Side-chain swaps in a nanobody against a 14-3-3 domain-containing protein

The target is a 14-3-3 domain-containing protein from Rotaria sordida.

Target sequence: MPAAHPIRLGQALGFATFYYEILNARELACHLAKEAFDDALAELDTLNEDSYKDSISLMQLLRDNLTLWTNDAFNNNDVNQLEEH

Starting nanobody, numbered sequentially along the chain: QVQLQESGGGSVQAGGSLRLSCVASGSISGIYIMDWYRQAPGKQRELVAGIFSRGITNYGDFVKGRFTISRDNAKNTVYLQMDSLKPEDTAVYYCAAFVETPTGLPYDYWGHGTQVTVSS

This is the structural model for those sequences.
């Protein structure tokens, strides 16, 4: 299955999101999402017209998550995350 | 740090044309995607058009062939040619770019937006 295929991108998005949201494995989530994005970008022009619209949409979701997760890394301040009980 | 600077917005009568430009500058190792989004008052921001580094384009459904995105890689500049403009195209248009920085982490940068107003 090509790297840019929507099913493969959807699985990669799901795995990266699970690592980020559930396992709190931020760096792994970013690596998984970036790898999927880069691989898809290299093969995007090989998809048929029926699939490529869906693939672009999923790549946009990977992009959005990567920016959000990267921004959290830059602005994360452990002192500011101390919570009162 | 990357900065995006939009230009070309303004007022035009329905049926008219405008050409928006957006220049990316700063510490750029490569640009994966450059896009135009728009947001009208009381509405959610929506994708107008995007162009990937390999030249593949994507358009919002409402565009219906009226707009054309293009890119000048040498100048890190993206253009949006907007033809057959309608009053419902009135919005603030934002440039965005998904960029590879020298640290290797990709990041999404946004411009401040440029107003487009289409009158009847």
């Amino acid at each position: 299955m090509p790297a840019a295929h929507p099913i493969r991108l959807g699985q990669a998005l799901g795995f990266a999101t699970f690592y980020y949201e559930i396992l709190n494995a931020r760096e792994l989530a970013c690596h998984l999402a970036k790898e999927a994005f880069d691989d898809a970008l290299a093969e995007l022009d090989t998809l048929n017209e029926d699939s490529y619209k869906d693939s672009i949409s999923l790549m946009q979701l990977l992009r959005d998550n990567l920016t959000l997760w990267t921004n959290d890394a830059f602005n994360n301040n452990d002192v500011n995350q101390l919570e009162e009980h | 740090q990357v900065q995006l600077q939009e230009s070309g917005g303004g007022s035009v009568q329905a049926g008219g044309s405008l050409r928006l430009s957006c220049v990316a500058s700063g510490s750029i190792s490569g640009i994966y995607i450059m896009d135009w989004y728009r947001q009208a008052p009381g509405k959610q921001r929506e994708l107008v058009a995007g162009i990937f580094s390999r030249g593949i384009t994507n358009y919002g459904d409402f565009v219906k062939g009226r707009f054309t995105i293009s890119r000048d890689n040498a100048k890190n500049t993206v253009y949006l040619q907007m033809d057959s403009l309608k009053p419902e195209d009135t919005a603030v248009y934002y440039c965005a770019a998904f960029v590879e920085t020298p640290t290797g982490l990709p990041y999404d940068y946004w411009g401040h937006g440029t107003q487009v107003t289409v009158s009847s």

All structures and outcomes are computed rather than measured, so every effect on binding is a prediction.

Candidate 1. The Y32K/R54K variant's predicted grip on the target is looser than the starting nanobody's. Originally, Y32 in CDR1 rests against target F37 and L41, and R54 in CDR2 against target A42. The variant has no reliable pose, so neither lysine can be singled out.

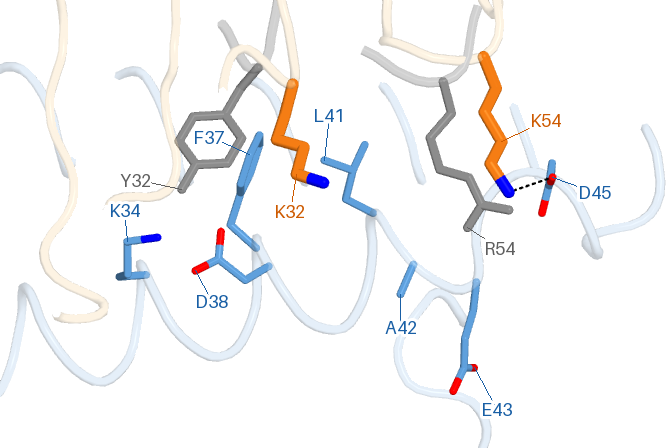
Y32K/R54K near target F37, L41 and A42, with old side chains gray, new ones orange and target residues blue. Only one of the repeated predictions is pictured each time, with dashes for its possible hydrogen bonds; only those that persist from model to model count as bonds in the text.

Candidate 2. F52T/Y107S leaves the modeled hold much looser than that of the parent sequence, the best design so far. Binder F52 covers target L41, L44, I56 and M59, while Y107 in CDR3 lies against target T70, N71 and F74 and hydrogen-bonds to N71. No dependable pose emerges, plausibly because small polar side chains cannot replace these broad rings.

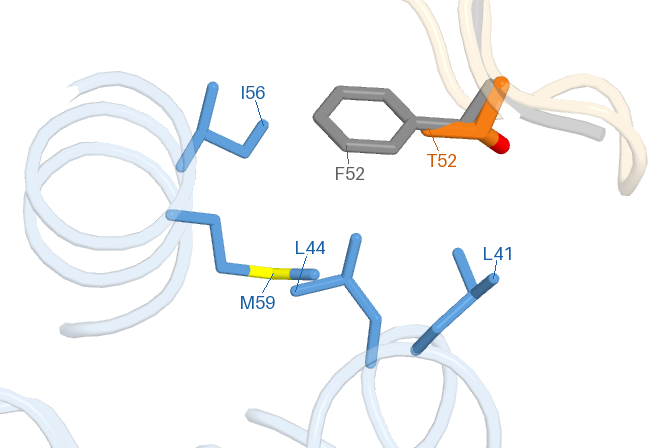
F52T laid onto the earlier pose, with target L41, L44, I56 and M59.

Candidate 3. R54K/P106I is predicted to benefit binding and becomes the parent sequence. Binder K54 hydrogen-bonds to the backbone of target A42, where arginine only made contact. In CDR3, I106 keeps proline's contact with target K34 but loses L66. The new bond may explain the gain, though neither swap is isolated.

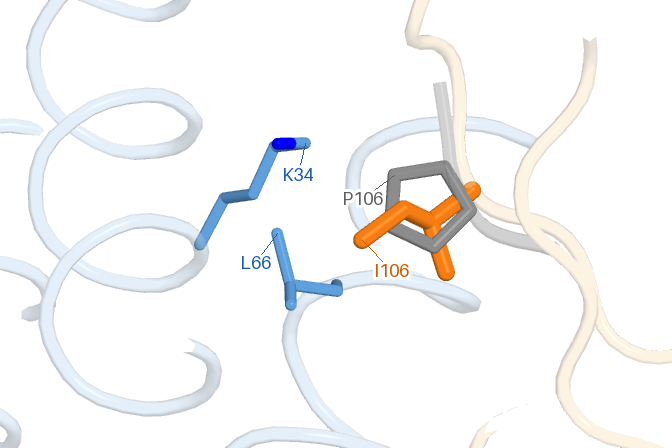
P106I with target K34 and L66.

Candidate 4. The model suggests that Y32K/I33V greatly loosens binding relative to the parent sequence. There, binder Y32 touches target F37 and L41 and hydrogen-bonds to D38, while binder I33 meets target F37 and R63. Altering both CDR1 neighbors may disturb these contacts, but no trustworthy pose is available to show how.

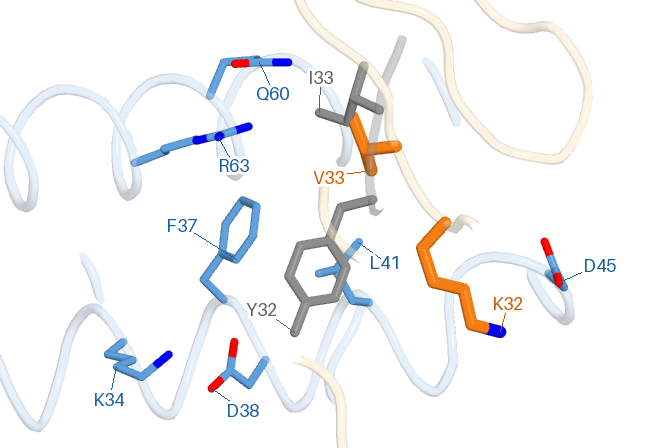
Y32K/I33V near target F37, D38, L41 and R63.

Candidate 5. The F52W variant's computed grip is tighter than the parent sequence's, and the swap is kept. The tryptophan retains target I56 and M59 and trades L41 and L44 for F37 and Q60. Binder K54 picks up target L41, while binder I33 loses target F37. This lone swap earns the credit, probably because the larger ring fills the mostly hydrophobic patch better.

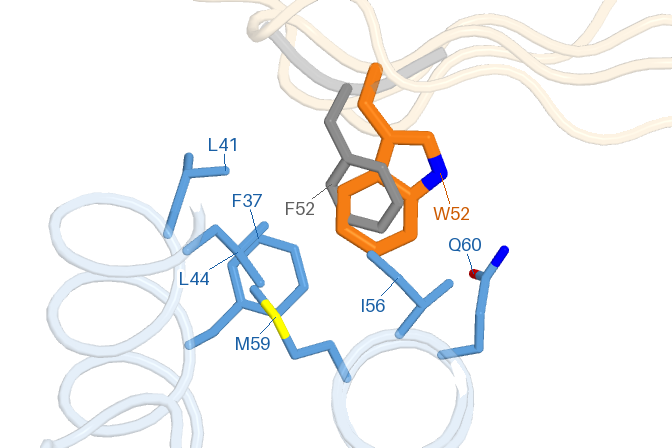
F52W with target F37, L41, L44, I56, M59 and Q60.

Candidate 6. Y32K/I106P/D108Y tightens the predicted hold over the parent sequence, and all three swaps carry forward. Binder K32 still lies against target F37 and L41 and turns the hydrogen bond with D38 into a salt bridge, despite the like charge of target K34 nearby. The restored P106 regains target L66. In CDR3, Y108 replaces aspartate's salt bridge to target R63 with a hydrogen bond and close packing, and keeps a backbone bond to T67. Framework Y37 also bonds to target R63. Given candidates 1 and 4, the value of Y32K seems to depend on the surrounding sequence.

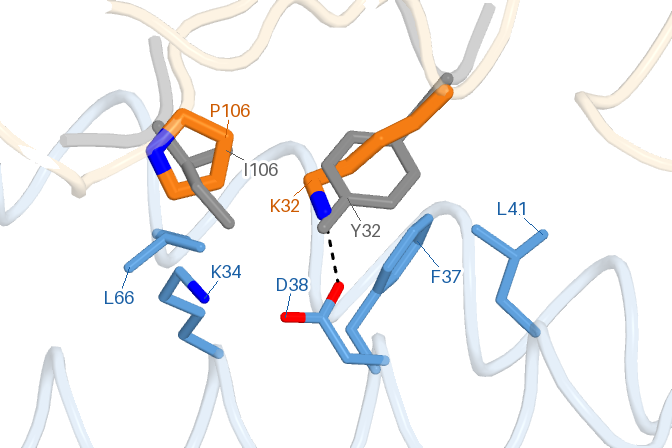
Y32K/I106P with target K34, F37, D38, L41 and L66.

Candidate 7. I33V/S53A is expected to benefit binding and replaces the parent sequence. The shorter V33 loses steady contact with target F37, whereas A53 in CDR2 settles against target L41, which serine only grazed. A methyl group plausibly suits that leucine better than a hydroxyl, but the credit cannot be divided.

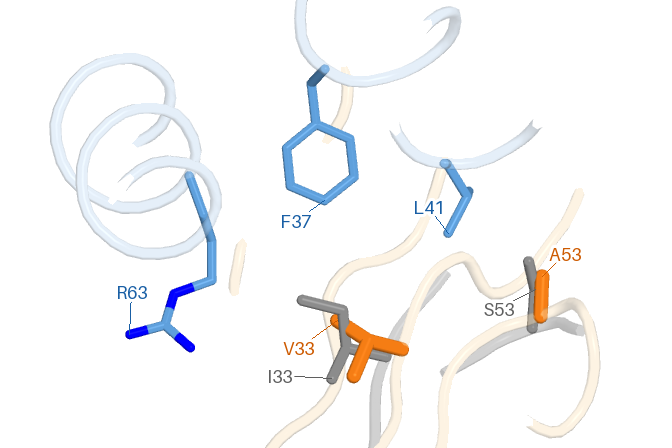
S53A/I33V with target F37, L41 and R63.

Candidate 8. The modeled complex suggests that P106W/Y107L binds far more loosely than the parent sequence, which stands. Binder W106 extends beyond target K34 to F37, D38 and L66, and forms a backbone hydrogen bond with T70. However, L107 only brushes target T67, where tyrosine lay along T67, T70 and N71 and bonded to N71. Losing that ring may outweigh the added contacts, or tryptophan may distort the loop.

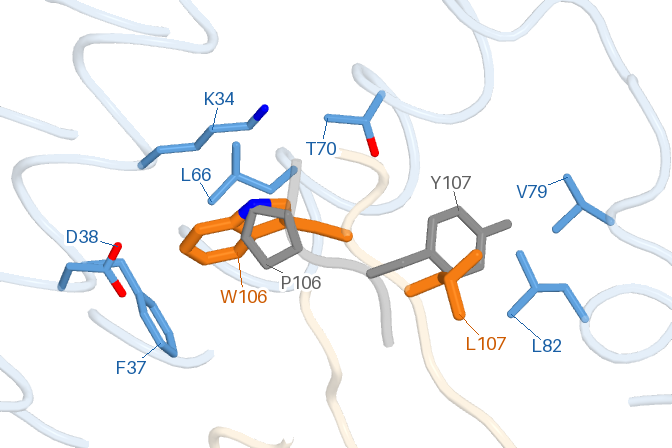
P106W/Y107L with target K34, F37, D38, L66 and T70.

Candidate 9. The predicted grip of A53G/I56S/T103Q is tighter than the parent sequence's, and the swaps are retained. Binder G53 scarcely reaches target L41, and S56 in CDR2 keeps target L44 and Y52 but loses D45. Position 103 in CDR3 has no steady contact before or after. Elsewhere, binder V33 and L105 gain target F37 and F74, respectively, while binder K54 loses a salt bridge to target D45. These mixed changes do not clearly explain the improvement.

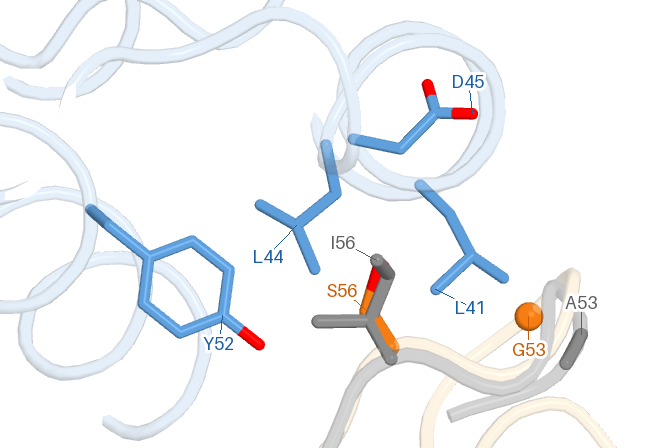
I56S/A53G with target L41, L44, D45 and Y52.

Candidate 10. K32H/W52V/F98Y leaves the computed hold far looser than the parent sequence's, and the nanobody adopts a different pose. Binder H32 keeps only target L41, losing the D38 salt bridge. Binder V52 touches just target L44 and D45. In CDR3, Y98 keeps target F37 but leaves R63 and L66 for I56, M59 and the Q60 backbone. It thus occupies ground the tryptophan covered, suggesting that the large ring helps fix the pose.

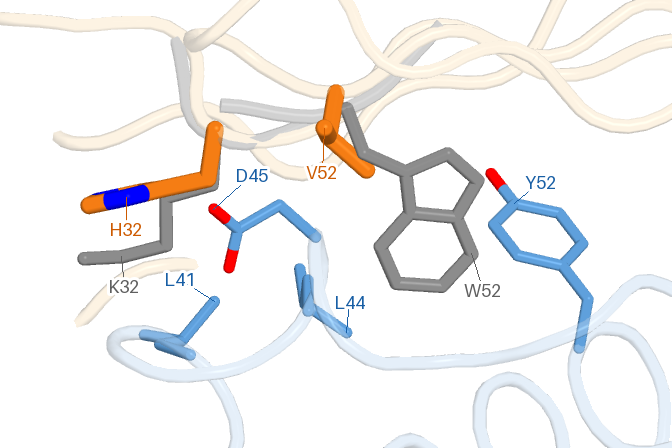
W52V/K32H with target L41, L44, D45 and Y52, the old binder laid onto the new pose.

Candidate 11. F98Y/Y107Q is predicted to be highly detrimental to binding relative to the parent sequence. Binder Y98 keeps target F37 and R63 but loses L66. Binder Q107 only skims target T70 and N71, and binder Y108 loses its backbone bond to target T67. An added hydroxyl may suit the first site poorly, and glutamine lacks tyrosine's flat face for the second.

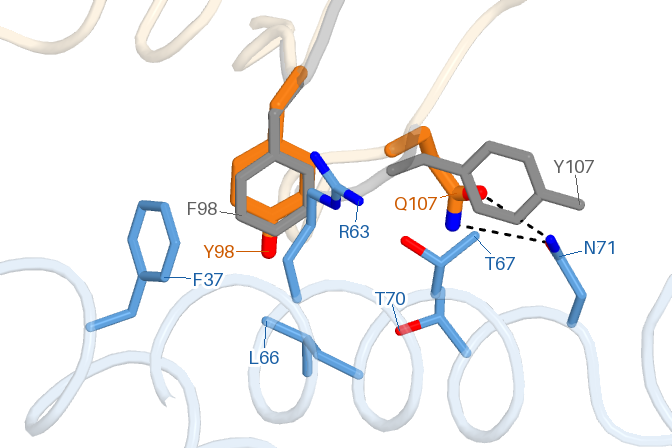
F98Y/Y107Q with target F37, R63, L66, T67, T70 and N71.

Candidate 12. Modeling suggests that S56I/F98L greatly loosens binding versus the parent sequence, leaving no reliable pose. Binder S56 had touched target L44 and Y52, and F98 had met target F37, R63 and L66. Because earlier parent sequences tolerated isoleucine at 56, the missing ring at 98 is the likelier cause.

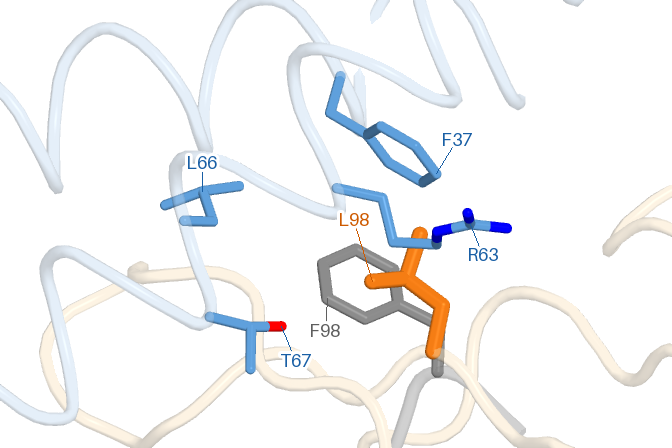
F98L laid onto the earlier pose, with target F37, R63, L66 and T67.

Candidate 13. The S56T variant's modeled grip is about the same as before, so the parent sequence keeps serine. Threonine touches the same target residues, L44 and Y52, and binder N58 gains contact with target I56. The site appears to accept an extra methyl group without rewarding it.

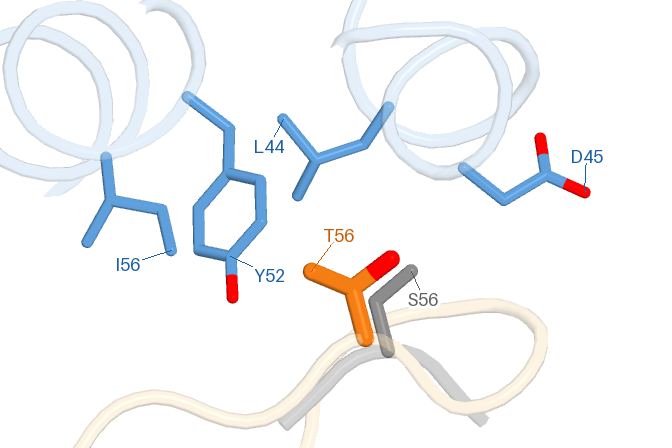
S56T with target L44, D45, Y52 and I56.

Candidate 14. S56N/E100R/Y108F leaves the predicted hold much looser than the parent sequence's, with no dependable pose. In CDR3, E100 forms a salt bridge with target K34, although it also sits near D38, and arginine would face that lysine with a like charge. Binder F108 lacks the hydroxyl for bonding to target R63, and N56 enlarges the side chain beside target L44 and Y52. Any of these could contribute.

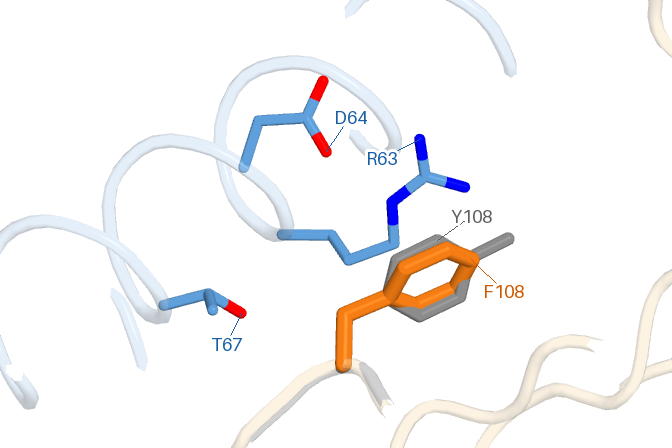
Y108F laid onto the earlier pose, with target R63, D64 and T67.

Candidate 15. L105N/Y107Q is expected to be strongly detrimental to binding compared with the parent sequence. In CDR3, L105 nestles against target C30, K34 and F74, and Y107 against target T67, T70 and N71. No credible pose remains, perhaps because polar amides replace nonpolar surface at both sites.

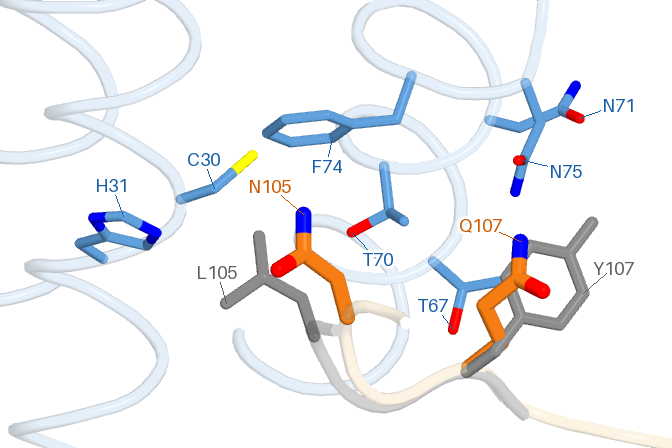
L105N/Y107Q laid onto the earlier pose, with target C30, T67, T70, N71 and F74.

Candidate 16. The model suggests that K32E/S56N/L105R binds far more loosely than the parent sequence, and its pose is again unresolved. Binder E32 would confront target D38 with a negative charge in place of a salt bridge, while R105 would put a positive charge where leucine meets target K34. Repulsion is plausible, but N56, beside target L44 and Y52, cannot be excluded.

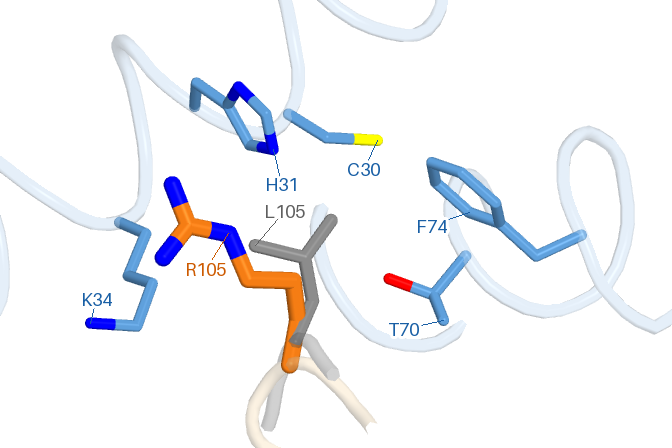
L105R laid onto the earlier pose, with target C30, K34 and F74.

The best design overall is candidate 9, which is predicted to bind far better than the starting nanobody and has a confidently modeled interface. Its net swaps are Y32K/I33V/F52W/S53G/R54K/I56S/T103Q/D108Y.

Final sequence: QVQLQESGGGSVQAGGSLRLSCVASGSISGIKVMDWYRQAPGKQRELVAGIWGKGSTNYGDFVKGRFTISRDNAKNTVYLQMDSLKPEDTAVYYCAAFVETPQGLPYYYWGHGTQVTVSS

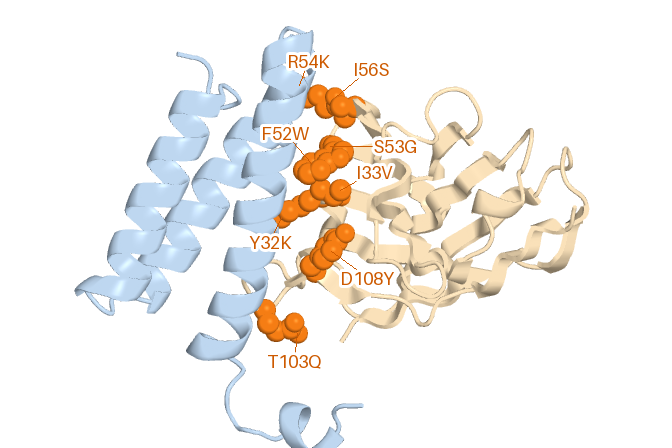
The final complex, with the target pale blue, the binder pale orange and side chains that differ from the start as orange spheres.

The predictions favor a binder that covers this target's helices with aromatic rings. Tryptophan at binder position 52, spanning target F37, L41, L44, I56, M59 and Q60, is the only gain traced to a single swap. Binder F98 against target F37, R63 and L66, Y107 along target T67, T70 and N71, and nonpolar L105 by target C30, K34 and F74 also appear important. Every candidate replacing one of these fares far worse, though always with accompanying swaps.

Around this core, the models favor complementary charges: binder K32 with target D38, E100 with target K34, D35 with target R63, and framework D61 with target K53. Binder Y37 and Y108 add hydrogen bonds to target R63, and binder position 56 accepts either serine or threonine. The changes to avoid appear to be shrinking the aromatic anchors, making position 105 polar, and reversing the charge at 32 or 100.